The target is toxin ParE1/3/4 from Sphingomonas, a member of the ParE family of bacterial toxin-antitoxin proteins. Its site takes in an N-terminal strand, the helix that follows and part of a second helix. The binder is an antibody Fv, numbered sequentially along each chain. All structures and changes in binding described here are computed from modelled complexes, and none is measured.

Target sequence: MTRSIWSASALADLGDIDRYFQDRSPDFARRVGASAIDAARLLADSPYLGPAFAGEIRKWSIRGTEYFILYRPVPDGVDIVRVMHSRRDTPHES

Starting design: VH: EVQLVESGGGLVQPGGSLRLSCAASGFTSSSPDSHWVRQAPGKGLEWVASIELGTGSTSYADSVKGRFTISADTSKNTAYLQMNSLRAEDTAVYYCARSIYYIDDDDDGIQRRDYWGQGTLVTVSS VL: DIQMTQSPSSLSASVGDRVTITCRASQSIGWSLAWYQQKPGKAPKLLIYSYKYLQSGVPSRFSGSRSGTDFTLTISSLQPEDFATYYCQQIDYGNGRWTFGQGTKVEIK

Co-folded model of the target and the binder:
Amino acid sequence: MTRSIWSASALADLGDIDRYFQDRSPDFARRVGASAIDAARLLADSPYLGPAFAGEIRKWSIRGTEYFILYRPVPDGVDIVRVMHSRRDTPHES
Amino acid sequence: EVQLVESGGGLVQPGGSLRLSCAASGFTSSSPDSHWVRQAPGKGLEWVASIELGTGSTSYADSVKGRFTISADTSKNTAYLQMNSLRAEDTAVYYCARSIYYIDDDDDGIQRRDYWGQGTLVTVSS
Amino acid sequence: DIQMTQSPSSLSASVGDRVTITCRASQSIGWSLAWYQQKPGKAPKLLIYSYKYLQSGVPSRFSGSRSGTDFTLTISSLQPEDFATYYCQQIDYGNGRWTFGQGTKVEIK
């Protein structure tokens, strides 16, 4: 059994996406959420599939969107750290 | 089975200090966030403080900021609430809680699981 | 600062009644709302997370929904074990703060 654990920051990112698109393109918001879940499930089964990003963190582009997952491999799956738009800078550190 | 047990409650005079502990057992996953929630007699639930165990990031309700400190010892799987400068309005049952969000193999979406302790009573009275 | 206004503060109902409890957020919070049940002397029990998903082991007579900033808990056919106090809870995942509504006490008519 593999598992993805979602951090508070990653949940906040999904919430921000939902709030942004709720009145503009609710179907797109649903697709981003569903695609992020599907990507997390894939990564839980193959934690080293995404290329290295920084330290233990790896990056995975979410198919069909401009979003990507930052995640960390763990013994039984992955920790989902962030869900970010591809044109966003690193939050608060740059 | 995951179990949370609070301890350290009791009677204390105004201006005093008390340290609450929340010992966790049965966790097998990544370190979930820890929370303290209090309930004054006959009143509703009030969030007090949280710590994200992975980063050490903390947050506090305005009513306790500067007086209470949440911390954790991951090697003992225990979270703490140091309560200083106690006031009568801090009298409450204090619950610790942990929440985890996850997806297992066959899940259709993000699942959540809460774990709550039994509560420990803090009475601030002369 | 997000405020959660829960209504009603109490209600009386009979077994079999449909019960509706509302929680209004002071601003958009998306889907980060939970519902809890609490009986006297016990810790709160999570019923619904992300405004609409039932926690494992919660009976299907409980449901949750959202319309804008209004969130609703519905009990389709009230049972004797459902007489309790219910709280909504908002989580701001970005800063880790939780906000509870003031609670709704459901009493036997």

At the outset, heavy-chain CDR-H3 lies along the target's strand, pairing the backbones of Tyr101 and Ile103 with target Trp6 and Ser4. Light-chain Tyr93 rests on target Leu11 and Ala12. Each step mutates the parent, meaning the best design so far.

Under heavy-chain I110Y, the predicted affinity moves sharply downward. The parent's Ile110 packs against target Trp6, Leu11 and Ile37, whereas the variant cannot be placed on the target with confidence. A long, hydroxyl-tipped ring may fit this hydrophobic patch poorly.

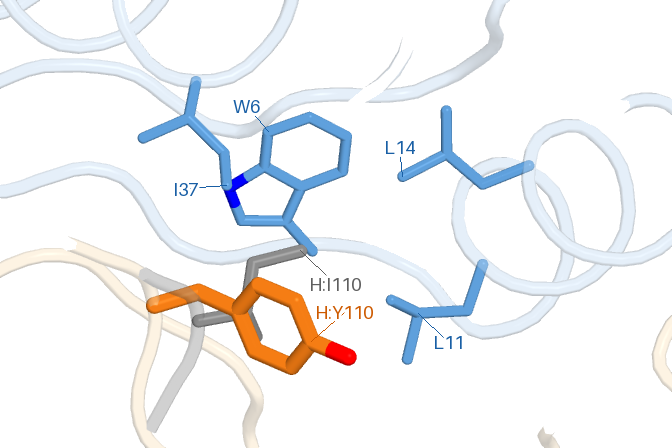
Heavy-chain I110Y near target Trp6, Leu11, Leu14 and Ile37, with the old side chain gray, the new one orange and target residues blue. In every panel, a dashed line is a polar contact in that particular model; the text goes by what most predictions agree on, which may be fewer bonds.

Heavy-chain G54I against the parent gives the variant the advantage in predicted binding. Glycine makes no lasting contact from this CDR-H2 position. Isoleucine packs against target Ile5, Ser7, Asp79 and Val81, and a backbone hydrogen bond links it to Arg72. Nearby, heavy-chain Glu52 gains packing on target Ala8 and hydrogen bonding to Ser9. The branched side chain probably fills vacant space and steadies the loop. This variant becomes the parent.

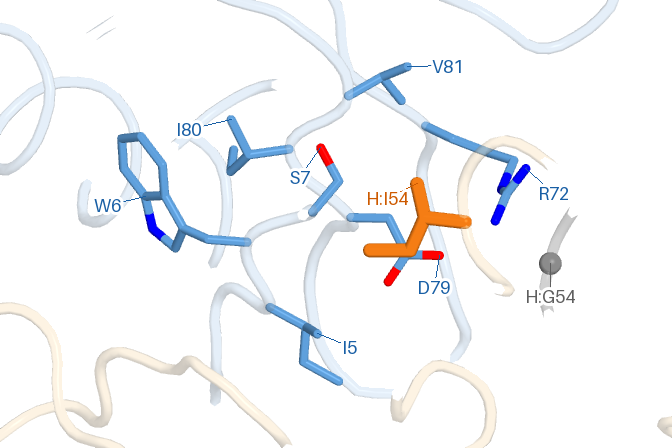
Heavy-chain G54I with target Ile5, Ser7, Arg72, Asp79 and Val81.

As a variant of the new parent, heavy-chain I54S is predicted to be a weaker binder. Serine keeps none of isoleucine's contacts, and heavy-chain Glu52 comes away from target Ala8. Like glycine, it seems too small to fill the space. Ile54 stays.

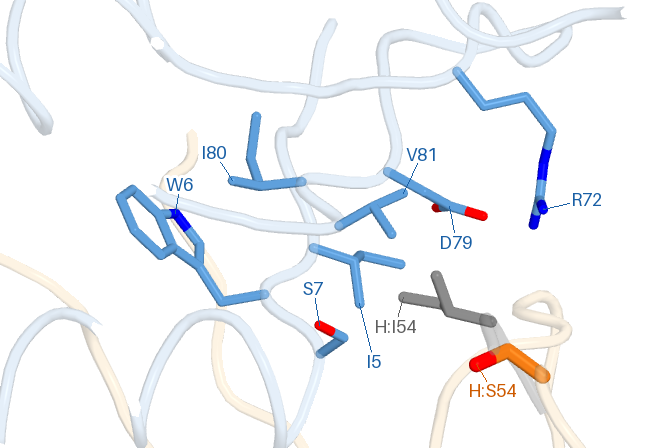
Heavy-chain I54S with target Ile5, Ser7, Arg72, Asp79 and Val81.

Following heavy-chain D105W and D108Y, modelled binding is greatly reduced. Asp105 hydrogen-bonds to target Thr2, although it lies near the like-charged Asp45. Tryptophan gives up that bond and only grazes target Arg41, while position 108 remains peripheral. Heavy-chain Tyr102 and Asp104 both lose target Arg3, suggesting that the bulky pair disturbs the loop.

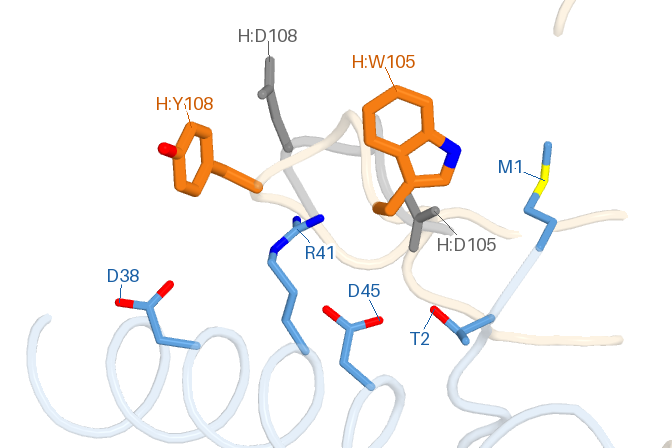
Heavy-chain D105W and D108Y with target Met1, Thr2, Asp38, Arg41 and Asp45.

The heavy-chain Y102E and I110F variant shows a large predicted loss in affinity. Glu102 replaces tyrosine's packing on target Arg3 with a salt bridge and touches Ile5, but heavy-chain Asp104 loses its own bridge to Arg3. Phe110 keeps isoleucine's partners and adds target Leu14. The bridge is thus merely relocated, and the ring may crowd its patch, though neither effect is isolated.

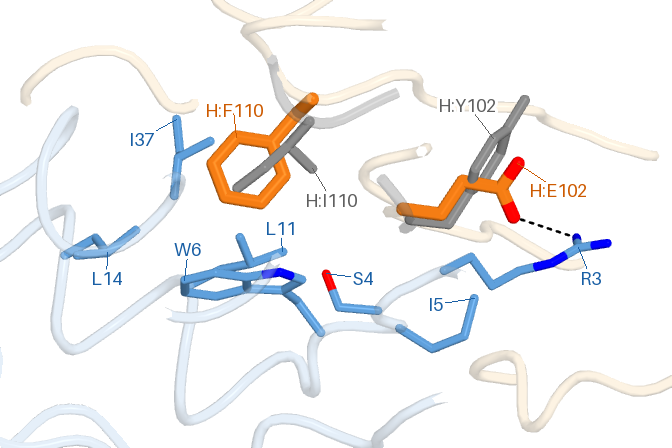
Heavy-chain I110F and Y102E with target Arg3, Ile5, Trp6, Leu11, Leu14 and Ile37.

With heavy-chain T55L and Y101R in place, the binder is expected to fall far short of the parent. Leu55 packs on target Val81, which threonine only brushes, and Arg101 retains the backbone pairing with Trp6 and the contact with Leu11. However, heavy-chain Glu52 loses target Ala8 and Ser9. Either a displaced CDR-H2 or a charge beside the nonpolar Leu11 could be responsible.

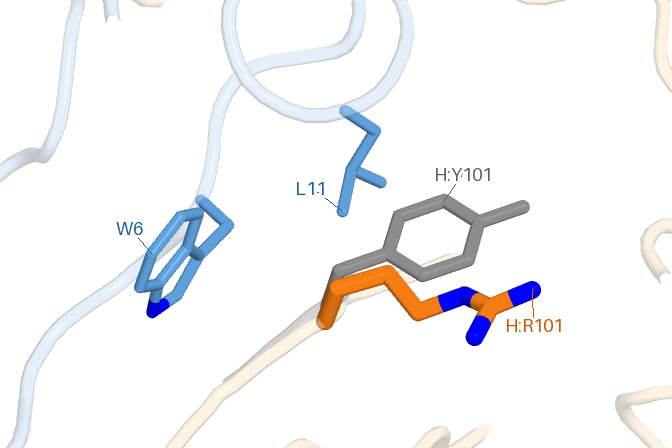
Heavy-chain Y101R with target Trp6 and Leu11.

Under light-chain I91T, the computed affinity hardly moves. Neither side chain makes steady contact with the target from this CDR-L3 position, which may explain the tolerance. The parent is retained.

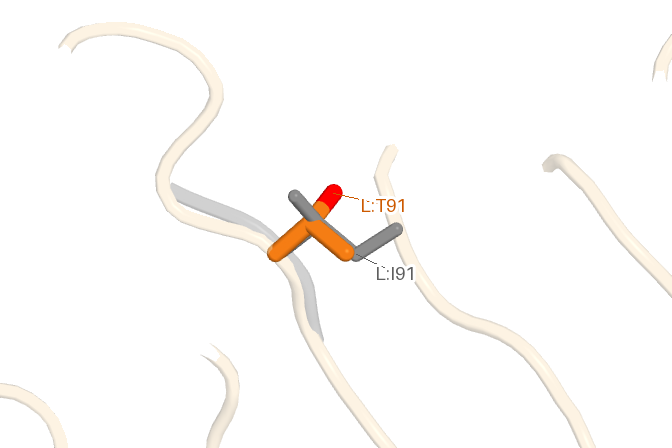
Light-chain I91T, with no target residue close enough to be drawn.

Heavy-chain S31F with I110K, set against the parent, leaves the parent far ahead in predicted binding. Ser31 lightly touches target Ile5 and Asp79, and Ile110 occupies the hydrophobic patch, but the variant has no reliable modelled placement. Burying lysine's charge is a plausible cost, although the added bulk at 31 may contribute.

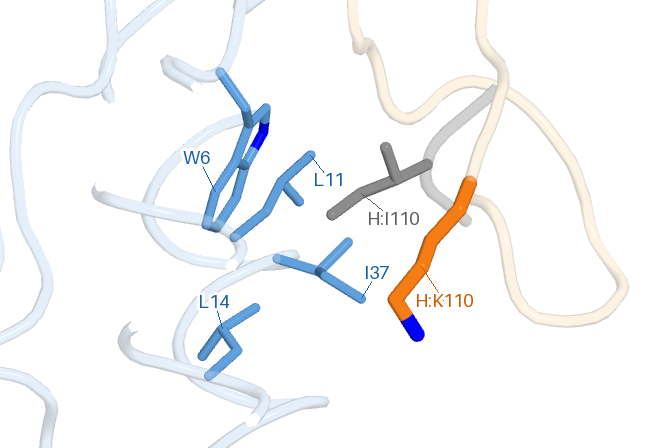
Heavy-chain I110K with target Trp6, Leu11, Leu14 and Ile37.

Heavy-chain T55V is predicted to make a weaker binder than the parent. Both residues skim target Ser7, Ser9 and Val81, and the light chain even gains packing on target Leu14 and Arg19, so the contacts do not explain the loss. Because valine resembles threonine in shape, the missing hydroxyl is a reasonable suspect.

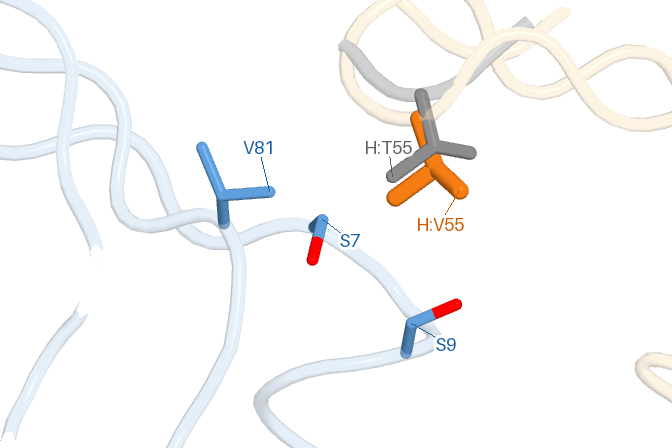
Heavy-chain T55V with target Ser7, Ser9 and Val81.

Following heavy-chain S31D, I100T and Y102R with light-chain Y93I, predicted binding is reduced. Asp31 approaches target Asp79 and Arg102 approaches target Arg3, both like-charge pairings, and the salt bridge from heavy-chain Asp104 disappears. Thr100 loses isoleucine's packing on target Ile5. Light-chain Ile93 reaches only Ala12, where tyrosine also covers Ala8 and Leu11. Repulsion and thinner packing probably share the blame.

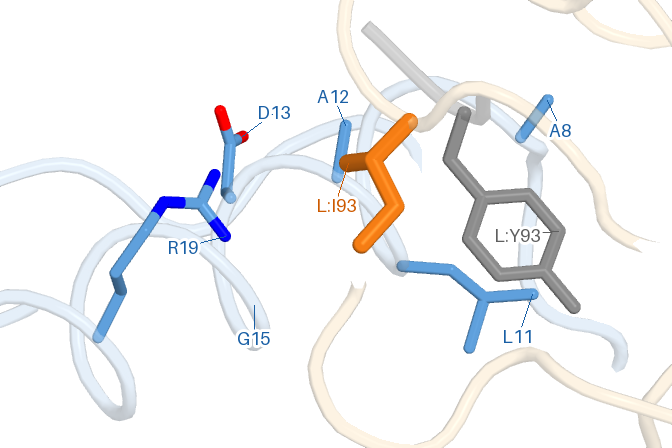
Light-chain Y93I with target Ala8, Leu11 and Ala12.

The variant combining heavy-chain S31G, D33N, Y101E and I103V registers a computed loss in affinity. Positions 31 and 33 give up their faint contacts. Glu101 and Val103 preserve the strand pairing and existing packing, and valine adds target Arg41. In CDR-H2, Glu52 loses its bond to target Ser9 and Ile54 leaves Val81. A carboxylate beside target Leu11 may be unfavorable, but no single cause can be assigned.

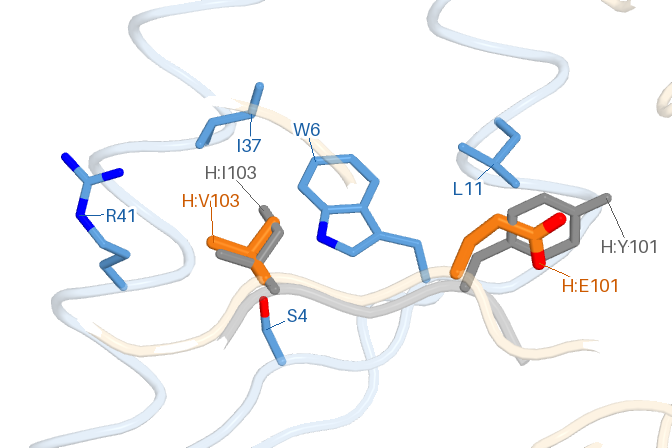
Heavy-chain I103V and Y101E with target Ser4, Trp6, Leu11, Ile37 and Arg41.

With heavy-chain E52D, S57V and Q111A and light-chain N95L in place, the binder is predicted to underperform the parent by a wide margin. The shorter Asp52 trades glutamate's bonds to target Ser9 for one to the Ala8 backbone, and packs on Ser7. The other mutated positions make no steady contact before or after. Yet heavy-chain Tyr102 and Asp104 release target Arg3, and Ile54 releases Val81, so indirect changes in loop shape may be involved.

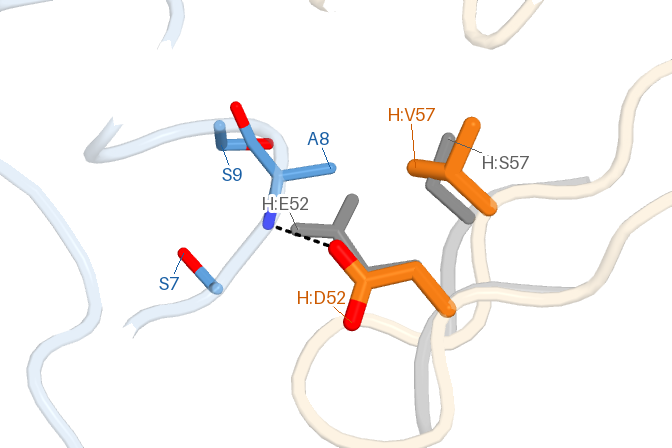
Heavy-chain E52D and S57V with target Ser7, Ala8 and Ser9.

Under heavy-chain I54T and Y101H, the predicted affinity stays about level. Thr54 only brushes target Arg72, surrendering isoleucine's packing, while His101 keeps tyrosine's contacts with Trp6 and Leu11. The contacts do not account for the tie. Threonine's branch may partly substitute for isoleucine, or histidine may offset a loss. The parent stands.

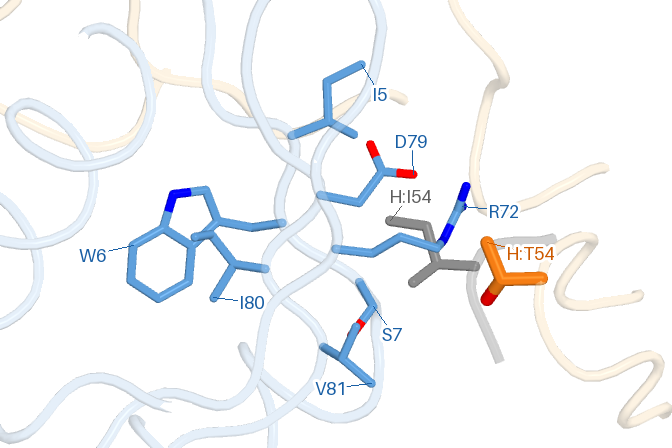
Heavy-chain I54T with target Ile5, Ser7, Arg72, Asp79 and Val81.

Heavy-chain Y101I against the parent puts the variant at a large disadvantage in modelled binding. The pairing with target Trp6 and packing on Leu11 survive, but heavy-chain Glu52 loses target Ala8, and Ile54 loses Ile5 and Ser7. A flat ring at 101 may help seat the neighboring loop in a way that a branched side chain cannot.

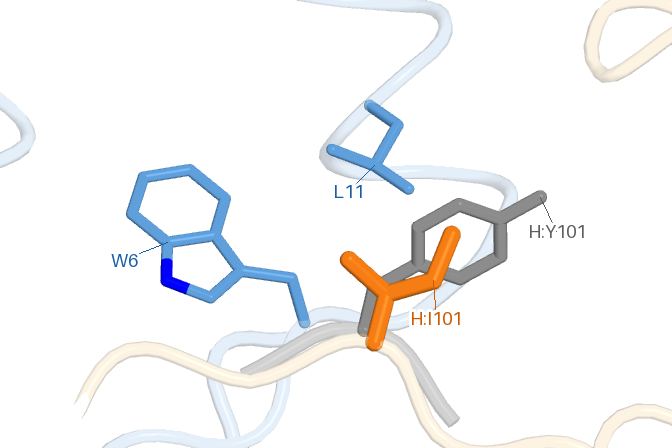
Heavy-chain Y101I with target Trp6 and Leu11.

The variant carrying heavy-chain D33N and E52D with light-chain Y93F and W98Y is predicted to be a stronger binder. Asn33 grazes target Ala8 as aspartate does, and Asp52 again exchanges bonds to Ser9 for one to the Ala8 backbone. Light-chain Phe93 preserves the packing on target Ala8, Leu11 and Ala12, while Tyr98 newly brushes Ala8. Heavy-chain Ser30 gains a hydrogen bond to target Asp79, although Ile54 loses Val81. Both heavy-chain mutations also occur in weaker variants, so the gain can be credited only to the combination. All four are carried forward.

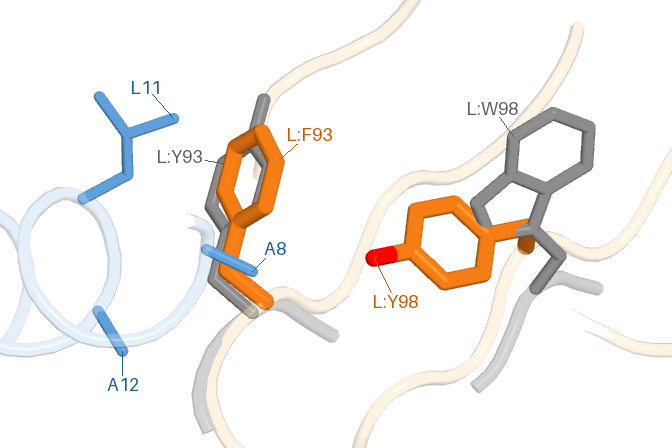
Light-chain Y93F and W98Y with target Ala8, Leu11 and Ala12.

Following heavy-chain P32S and light-chain W31Y, computed binding is enhanced. Pro32 makes no steady contact, whereas serine hydrogen-bonds to the backbone of target Trp6. Heavy-chain Ser29 now packs on target Ile5, and Asp52 leaves Ser7 and bonds to Ser9. Light-chain position 31 has no stable contact in either design. The serine's new bond is the more visible explanation, though it is not tested alone. Both mutations join the parent.

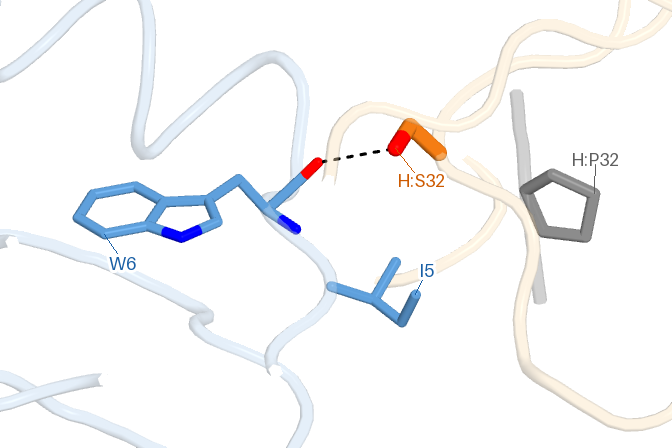
Heavy-chain P32S with target Ile5 and Trp6.

The heavy-chain Y101L variant shows a steep drop in predicted affinity. Leucine keeps the backbone pairing and the Leu11 contact, and adds packing on target Trp6. However, heavy-chain Ser29 loses target Ile5, and Asp105 loses its backbone hydrogen bond to Arg41. As with isoleucine, hydrophobicity alone seems unable to replace the ring, and Tyr101 stays.

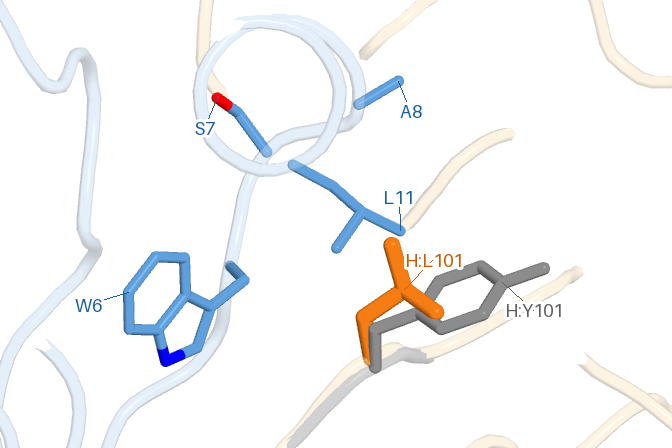
Heavy-chain Y101L with target Trp6, Ser7, Ala8 and Leu11.

The best design overall carries heavy-chain P32S, D33N, E52D and G54I with light-chain W31Y, Y93F and W98Y. Its interface is modelled with confidence, and it is predicted to bind far better than the starting design.

Final design: VH: EVQLVESGGGLVQPGGSLRLSCAASGFTSSSSNSHWVRQAPGKGLEWVASIDLITGSTSYADSVKGRFTISADTSKNTAYLQMNSLRAEDTAVYYCARSIYYIDDDDDGIQRRDYWGQGTLVTVSS VL: DIQMTQSPSSLSASVGDRVTITCRASQSIGYSLAWYQQKPGKAPKLLIYSYKYLQSGVPSRFSGSRSGTDFTLTISSLQPEDFATYYCQQIDFGNGRYTFGQGTKVEIK

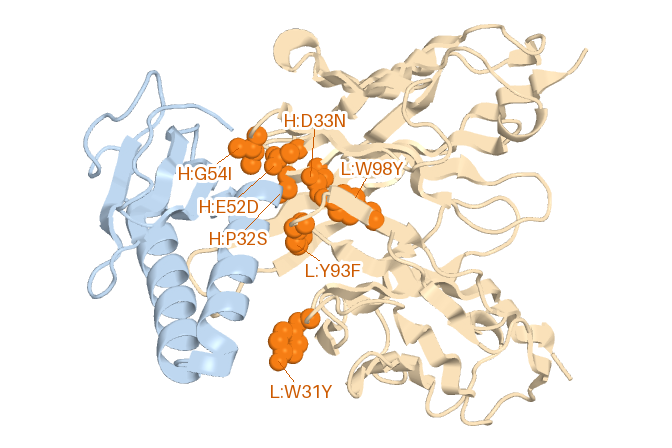
The final complex, with the target pale blue, the binder pale orange and side chains that differ from the start as orange spheres.

Against this target, the predictions favor a CDR-H3 that pairs with the exposed strand through heavy-chain positions 101 and 103. They favor a ring at 101, preferably tyrosine, with histidine tolerated in one combination. Isoleucine suits heavy-chain 103 and 110 against target Trp6 and Ile37, and 54 against Ile5 and Val81. An aromatic residue at light-chain 93 covers target Ala8, Leu11 and Ala12.

Around this packing, the favored heavy chain has serines at 30 and 32 for target Asp79 and the Trp6 backbone, Asp52 and Thr55 for Ser9, and Tyr102, Asp104 and Asp105 for Arg3 and Thr2. The predictions argue against aliphatic or charged residues at heavy-chain 101, glycine or serine at 54, and nonpolar replacements at 55. Rings or lysine at 110, bulky residues in the acidic stretch of CDR-H3 and new like-charge pairs also accompany predicted losses, although most of that evidence comes from combined mutations.